A binder for this site, on a helix-turn-helix transcriptional regulator from Micrococcales, had to bury exposed leucines and phenylalanines while accommodating the acids and bases scattered around them. Covering nonpolar surface releases ordered water, but stripping water from a charge is costly unless a partner replaces it.

Target sequence: MTTDSPTPPTDSSTVPARLRDARETLGYTQEDVARALGLSRTAVHAFEHGKRKVSVDEITKLSHLYGRSVNWLIGEEPHPDVSGTALFRAASELSPKDREQVLKFAQFLAASPRNLDT

Starting binder, a three-helix minibinder of 91 residues: SRVSKRRIRRAYRRAHRALIAVYRHPGASEDMREALYFLMRLFRRARRLIRRLPDDDDDGDDEIIEFGNQLYKLLKIIKKMLKRLYRKLQQ

In silico complex, binder last:
């Protein structure tokens, strides 16, 4: 596969996809989010699958719940999962020892045995 | 010796709980929250790998067993780091 990056990360480029990815990353169920927002689980499923648009009030609540900016959730900021930006931020915010431990963990997971790859 | 899949899964859940606690802490800065979000994505990958580990009653090859053992150790180290960070935020 190409080593040059012809596009920015696109695995969570749409608003519904970004919302679903954030929920799954934090380990919340759709019911957890529904309870937090005062919605039905079906309503959460619908906006995560593009069946309806998220309202301004809803995106504001999701921003608080997920600890992610509104701009990030709506795609106005780069998604950090495949870039060096998030790892760099982890390195700059943590002590040198803690930064080393996170980097070692990341490197270990990247070197997983082939028969465990997804 | 082989660390069981059950023990690895438990270590994951305990470390993940500690991670969420720091991430949600009112004293966590925006930069800290960004760093912890990256760590949460690593945990999501770790969970997928744990799911694919052979069950405890199945034979595993040496490379996979060693991977599981090392993952267990790293999860415990990361959990200790996260508990230390949480305590600092309580101050």
């Amino acid at each position: 596969m190409t080593t040059d990056s012809p596009t920015p990360p696109t695995d969570s480029s749409t608003v519904p996809a970004r919302l679903r990815d954030a929920r799954e990353t934090l380990g919340y169920t759709q019911e957890d989010v529904a309870r937090a927002l005062g919605l039905s689980r079906t309503a959460v499923h619908a906006f995560e699958h593009g069946k309806r648009k998220v309202s301004v009030d809803e995106i504001t609540k999701l921003s608080h719940l997920y600890g992610r900016s509104v701009n990030w959730l709506i795609g106005e900021e780069p998604h950090p999962d495949v870039s060096g930006t998030a790892l760099f931020r982890a390195a700059s915010e943590l002590s040198p020892k803690d930064r080393e431990q996170v980097l070692k963990f990341a490197q270990f997971l990247a070197a997983s045995p082939r028969n465990l790859d997804t | 010796s082989r660390v069981s899949k059950r023990r690895i899964r438990r270590a994951y859940r305990r470390a993940h709980r500690a991670l969420i606690a720091v991430y949600r802490h009112p004293g966590a800065s925006e930069d800290m929250r960004e760093a912890l979000y990256f760590l949460m994505r690593l945990f999501r990958r770790a969970r997928r790998l744990i799911r694919r580990l052979p069950d405890d009653d199945d034979d595993g090859d040496d490379e996979i067993i060693e991977f599981g053992n090392q993952l267990y150790k790293l999860l415990k180290i990361i959990k200790k780091m996260l508990k230390r960070l949480y305590r600092k935020l309580q101050q």

All structures and effects on binding were computed from modelled interfaces, not measured. Each mutant was built on the best design so far, the incumbent, and compared with it. Mutations were always in the binder, and the residues they touched belonged to the target.

The first mutant put lysine in place of Met32 and asparagine in place of Leu39, both in helix 2. The methionine had rested against the target's Glu93, and the leucine against Phe105. In the prediction, the pair seemed to hurt. Lys32 formed a salt bridge with Glu93, but Asn39 left Phe105 and only grazed Ala90 and Val102. An exposed ion pair may have been poor payment for lost nonpolar contact, though either mutation could have been responsible.

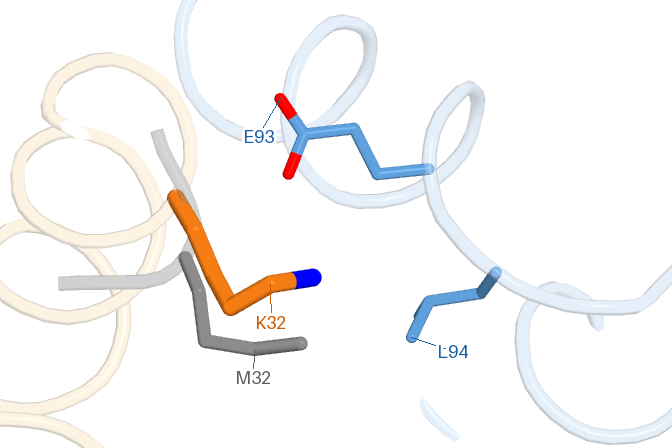
Lysine (orange) in place of Met32 (gray), with the target's Glu93 and Leu94 in blue. These views use one predicted model apiece and draw its polar contacts as dashes; the text counts only contacts that most of the models share.

Next came histidine in place of Arg41, a helix 2 residue that had paired with the target's Asp21 and hydrogen-bonded to Thr25. Predicted engagement likely remained steady. His41 only brushed Asp21, Thr25 and Pro80, suggesting that the arginine's polar bonds had been worth little.

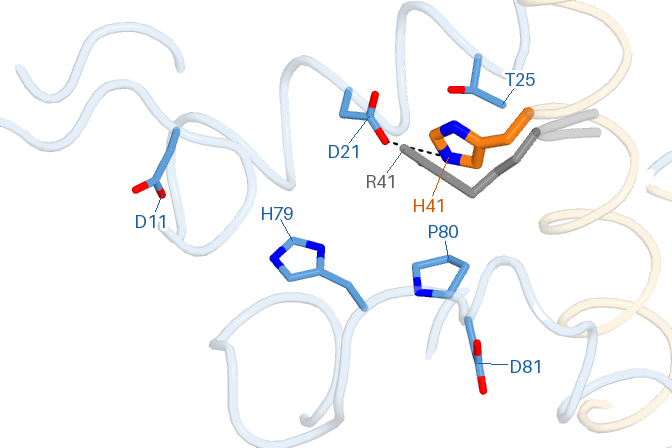
Histidine in place of Arg41, with the target's Asp21, Thr25 and Pro80.

Glutamine in place of His16 was combined with lysine in place of Arg84. His16, in helix 1, had skimmed the target's Thr25 and Leu26, while Arg84, in helix 3, had formed a salt bridge with Asp98. Computed affinity showed no real departure from the incumbent. Neither new side chain kept a steady contact, so both positions were probably peripheral.

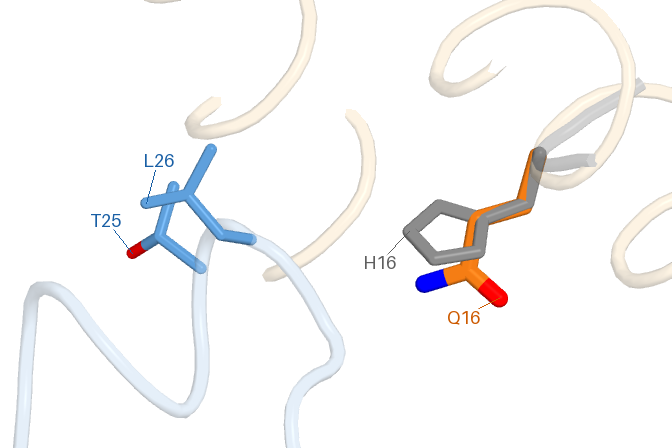
Glutamine in place of His16, with the target's Thr25 and Leu26.

Isoleucine in place of Met32, which lay on the target's Glu93, came with glutamate in place of Arg41, the partner of Asp21 and Thr25. The change seemed to do nothing to modelled binding. Ile32 reached both Glu93 and Leu94, and Glu41 leaned on Thr25. Even charge reversal at 41 appeared tolerable, although a gain at 32 could have masked a loss.

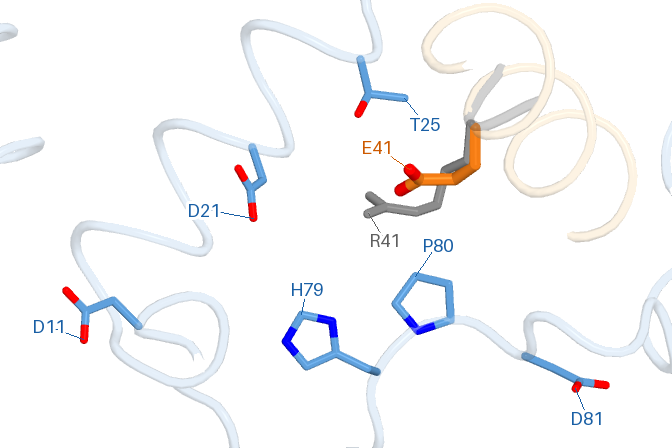
Glutamate in place of Arg41, with the target's Asp21 and Thr25.

Leucine in place of Met32, again beside Glu93, was then paired with arginine in place of Tyr37, whose ring had lain in helix 2 against the target's Thr25, Arg68 and Trp72. Predicted engagement likely intensified, and this mutant became the incumbent. Leu32 covered Glu93 and Leu94, while Arg37 sat against the like-charged Arg68, which lost its salt bridge to the binder's Glu34. Added nonpolar contact at 32 was a plausible benefit, but isoleucine had touched the same residues without a net gain, so the contacts did not settle the cause.

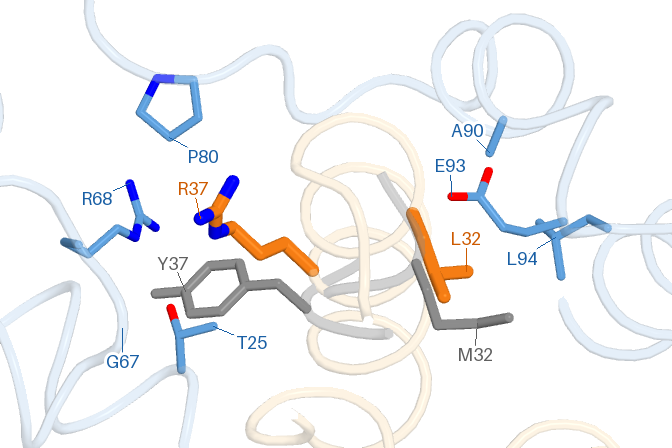
Arginine in place of Tyr37 and leucine in place of Met32, with the target's Arg68, Glu93 and Leu94.

Aspartate in place of Glu34 shortened an acid in helix 2. In the new incumbent, the glutamate had paired with the target's Arg89, touched Ala86 and bonded to the backbone of Asp81, close to that residue's negative charge. Expected affinity stayed level. Asp34 kept only the Arg89 salt bridge, perhaps shedding some repulsion along with the lost contacts.

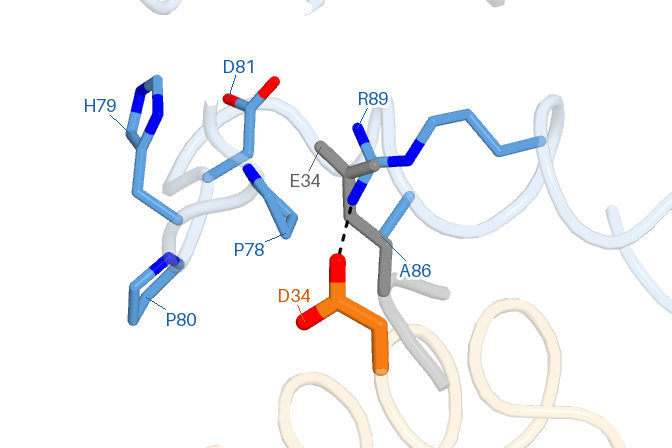
Aspartate in place of Glu34, with the target's Asp81, Ala86 and Arg89.

Another mutant carried valine in place of Arg45 and lysine in place of Met81. Arg45, in helix 2, had touched the target's Leu109 and made polar bonds to its backbone, Ser112 and Asp117; Met81, in helix 3, had lain on Asp98 and Val102. These mutations seemed to make no difference to predicted binding. Val45 still touched Leu109, and Lys81 paired with Asp98 and rested on Gln101. The arginine's bonds may have been dispensable, or offset by the new ion pair.

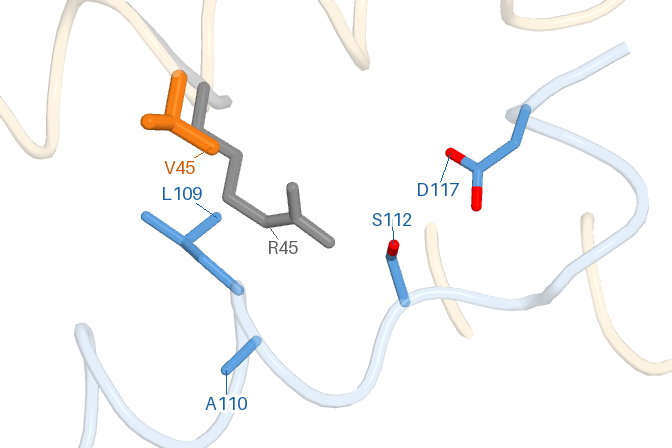
Valine in place of Arg45, with the target's Leu109, Ser112 and Asp117.

Lysine in place of Ile77 altered a helix 3 contact with the target's Gln101. Modelled engagement likely held steady. Lys77 lay against the same glutamine, its methylene groups presumably standing in for the isoleucine.

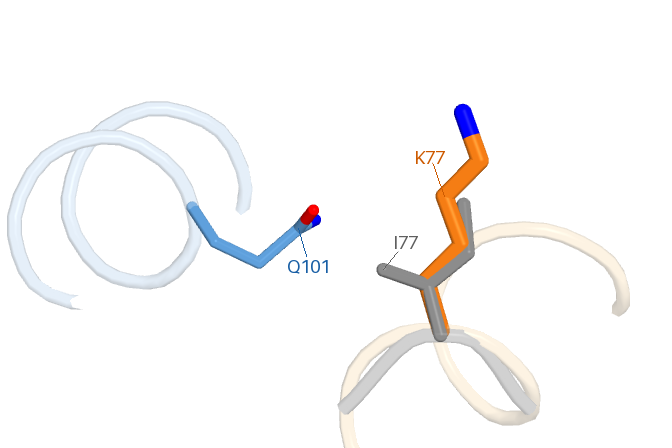
Lysine in place of Ile77, with the target's Gln101.

Lysine in place of Arg24 accompanied arginine in place of Ile78. From helix 1, Arg24 had hydrogen-bonded to the target's Tyr28; from helix 3, Ile78 had touched Gln101 and Phe105. Computed affinity did not depart appreciably from the incumbent's. Lys24 kept the Tyr28 bond and added one to the Leu65 backbone, and Arg78 retained both of the isoleucine's partners. A long side chain could apparently supply this packing despite its charged tip.

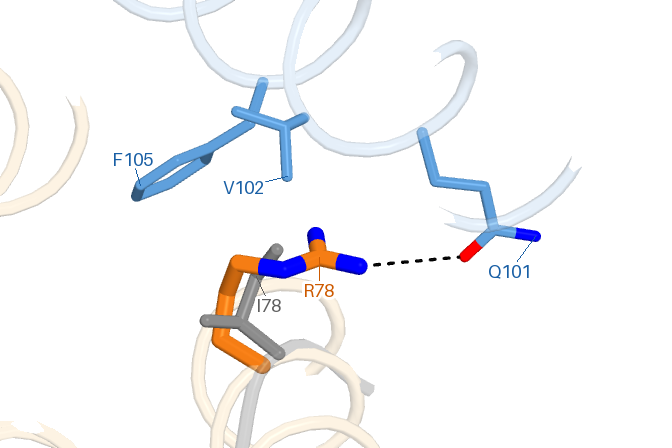
Arginine in place of Ile78, with the target's Gln101 and Phe105.

Methionine in place of Leu74 and valine in place of Leu85 both fell in helix 3. Leu74 had covered the target's Phe105 and Phe108, and Leu85 had met Leu94. The pair seemed neutral in the prediction. Met74 held both rings and added Lys104, whereas the shorter Val85 scarcely reached Leu94. A small gain and a small loss may have cancelled.

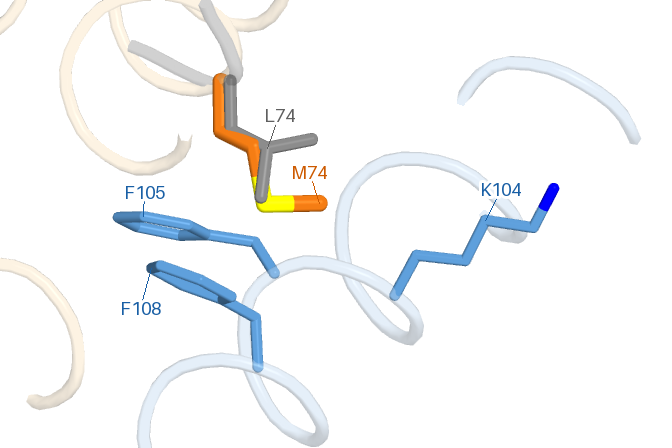
Methionine in place of Leu74, with the target's Lys104, Phe105 and Phe108.

Glutamine in place of Leu32 was tried with phenylalanine in place of Met40. The leucine had covered the target's Glu93 and Leu94, and the methionine, in helix 2, Thr25 and Leu26. Predicted engagement likely faded. Gln32 made only slight contact with Glu93, and the binder's Ser29 lost its hydrogen bond to that residue, as it had with Lys32. Phe40 kept the methionine's partners, but the binder's Ile20 shifted from Leu26 to Tyr28. Polarity at 32, crowding at 40 or both could have explained the decline.

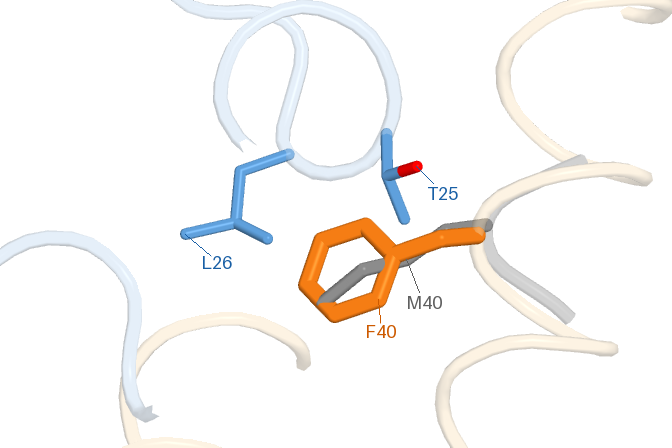
Phenylalanine in place of Met40, with the target's Thr25 and Leu26.

Lysine in place of Arg52 came with arginine in place of Leu74. Arg52, in helix 2, had touched the target's Leu116 and Thr118 and bonded to their backbones, while Leu74 had lain on Phe105 and Phe108. Expected affinity was essentially unchanged. Lys52 preserved the backbone bonds and Arg74 still lay against both rings, so each probably did much the same job as its predecessor.

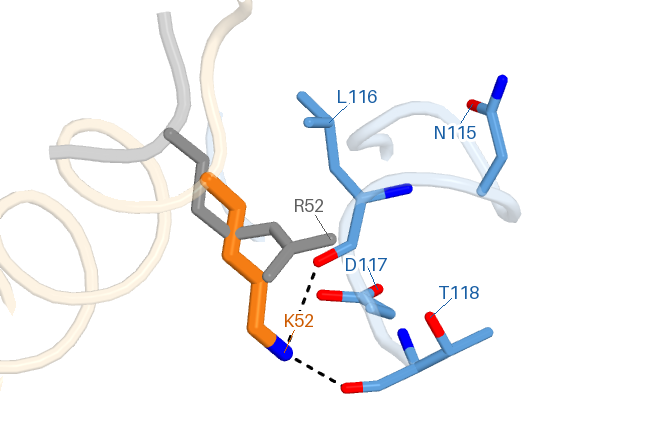
Lysine in place of Arg52, with the target's Leu116 and Thr118.

Lysine in place of Glu34, the partner of the target's Arg89, was joined by tyrosine in place of Phe38, which had nestled in helix 2 among Ser83, Gly84, Leu87 and Val102. The change seemed to leave predicted binding where it was. Lys34 now touched Leu87, and Tyr38 met Gly84 and Phe88. This stretch of the modelled interface appeared to rearrange, trading old contacts for comparable ones.

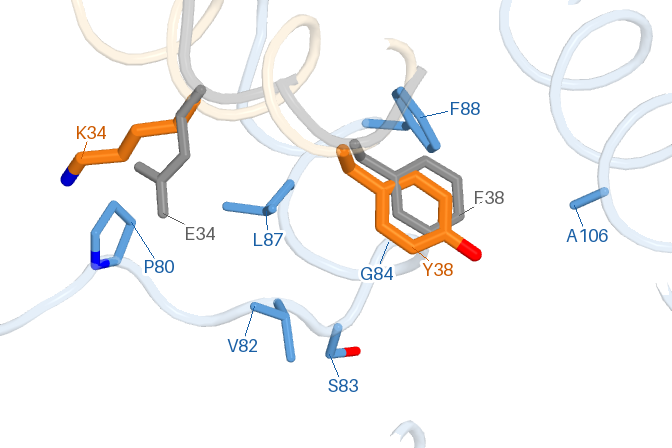
Tyrosine in place of Phe38 and lysine in place of Glu34, with the target's Gly84, Leu87 and Phe88.

Tryptophan in place of Arg37 was combined with histidine in place of Leu74. The arginine had pressed against the target's Arg68, and the leucine against Phe105 and Phe108. Modelled engagement likely intensified, making this mutant the incumbent. Trp37 spread across Ala22, Thr25, Leu26, Arg68 and Pro80, and the binder's Glu34 regained its salt bridge with Arg68. His74 touched Lys104 and both rings, as methionine had without a net gain. The indole, burying more surface and removing a repulsion, was therefore the likelier contributor, though it was never tested alone.

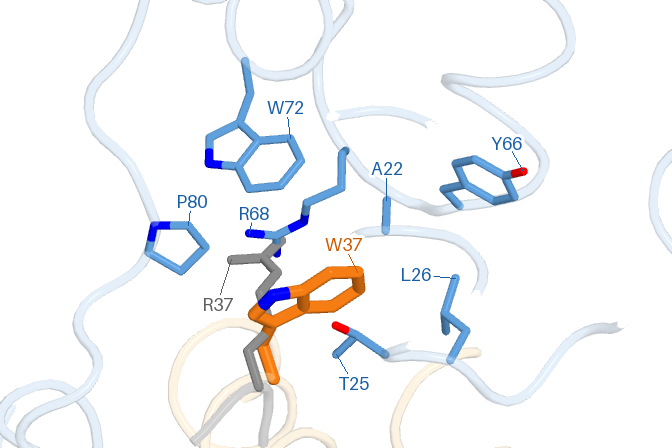
Tryptophan in place of Arg37, with the target's Ala22, Thr25, Leu26, Arg68 and Pro80.

Leucine in place of Met40 revisited the contact with the target's Thr25 and Leu26. Computed affinity improved on the incumbent's, and the mutation was carried forward. Leu40 touched the same two residues, and the binder's Phe38 gained contact with Ala106. The contacts explained little, but leucine, less flexible than methionine and smaller than phenylalanine, may have fitted at lower cost.

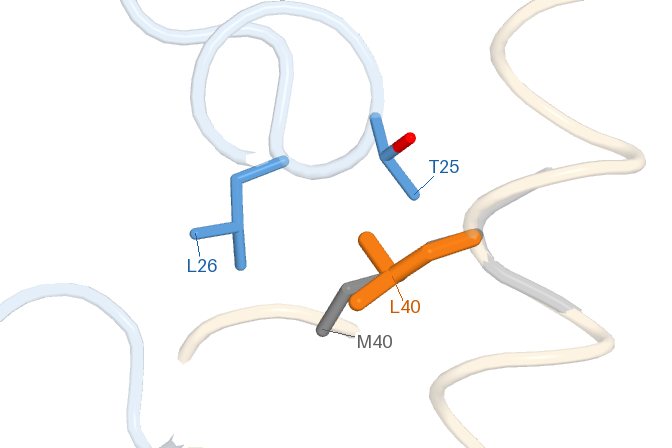
Leucine in place of Met40, with the target's Thr25 and Leu26.

Histidine in place of Tyr23 was paired with lysine in place of Glu34. From helix 1, the tyrosine had touched the target's Leu26, Tyr66 and Gly67 and bonded to the backbones of the latter two; Glu34 had paired with Arg68. In the prediction, the change seemed to hurt. His23 kept only a contact with Gly67, and Lys34 rested on Pro80 without a salt bridge. Since Lys34 had been tolerated earlier, losing the tyrosine was the stronger suspect, but that earlier mutant had a different background, in which Glu34 paired with Arg89.

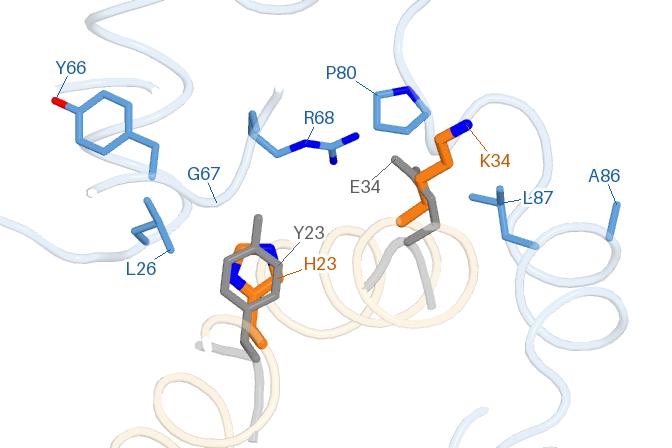
Histidine in place of Tyr23 and lysine in place of Glu34, with the target's Leu26, Tyr66, Gly67 and Arg68.

The best design overall thus carried Leu32, Trp37, Leu40 and His74. It was predicted to bind far better than the starting binder, through a confidently modelled interface.

Final binder: SRVSKRRIRRAYRRAHRALIAVYRHPGASEDLREALWFLLRLFRRARRLIRRLPDDDDDGDDEIIEFGNQLYKHLKIIKKMLKRLYRKLQQ

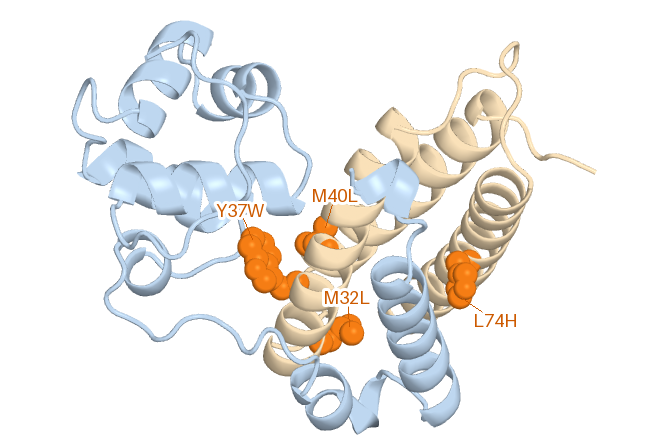
The final complex, with the target pale blue, the binder pale orange and the side chains that differ from the start as orange spheres.

The predictions favored fitted nonpolar contact, chiefly from the binder's helix 2: a broad aromatic at 37 over the target's Thr25, Leu26, Arg68 and Trp72, leucine at 40 beside it, and leucine at 32 against Glu93 and Leu94. Only the gain at 40 was isolated. They also favored keeping Tyr23 for its packing and backbone bonds, and Leu39 on the target's Phe105. The binder's Leu42, Phe43, Phe67 and Leu71 covered the target's Phe105, Phe108 and Leu109 between them, but were never varied.

Positions 74, 77 and 78 accepted long charged side chains that preserved packing, and the salt bridges from 41, 45 and 84 appeared expendable. The choices to avoid, each seen only within a double mutant predicted to bind less well, were polar residues at 32 or 39, phenylalanine at 40, histidine at 23, and lysine at 34 when that position faced the target's Arg68.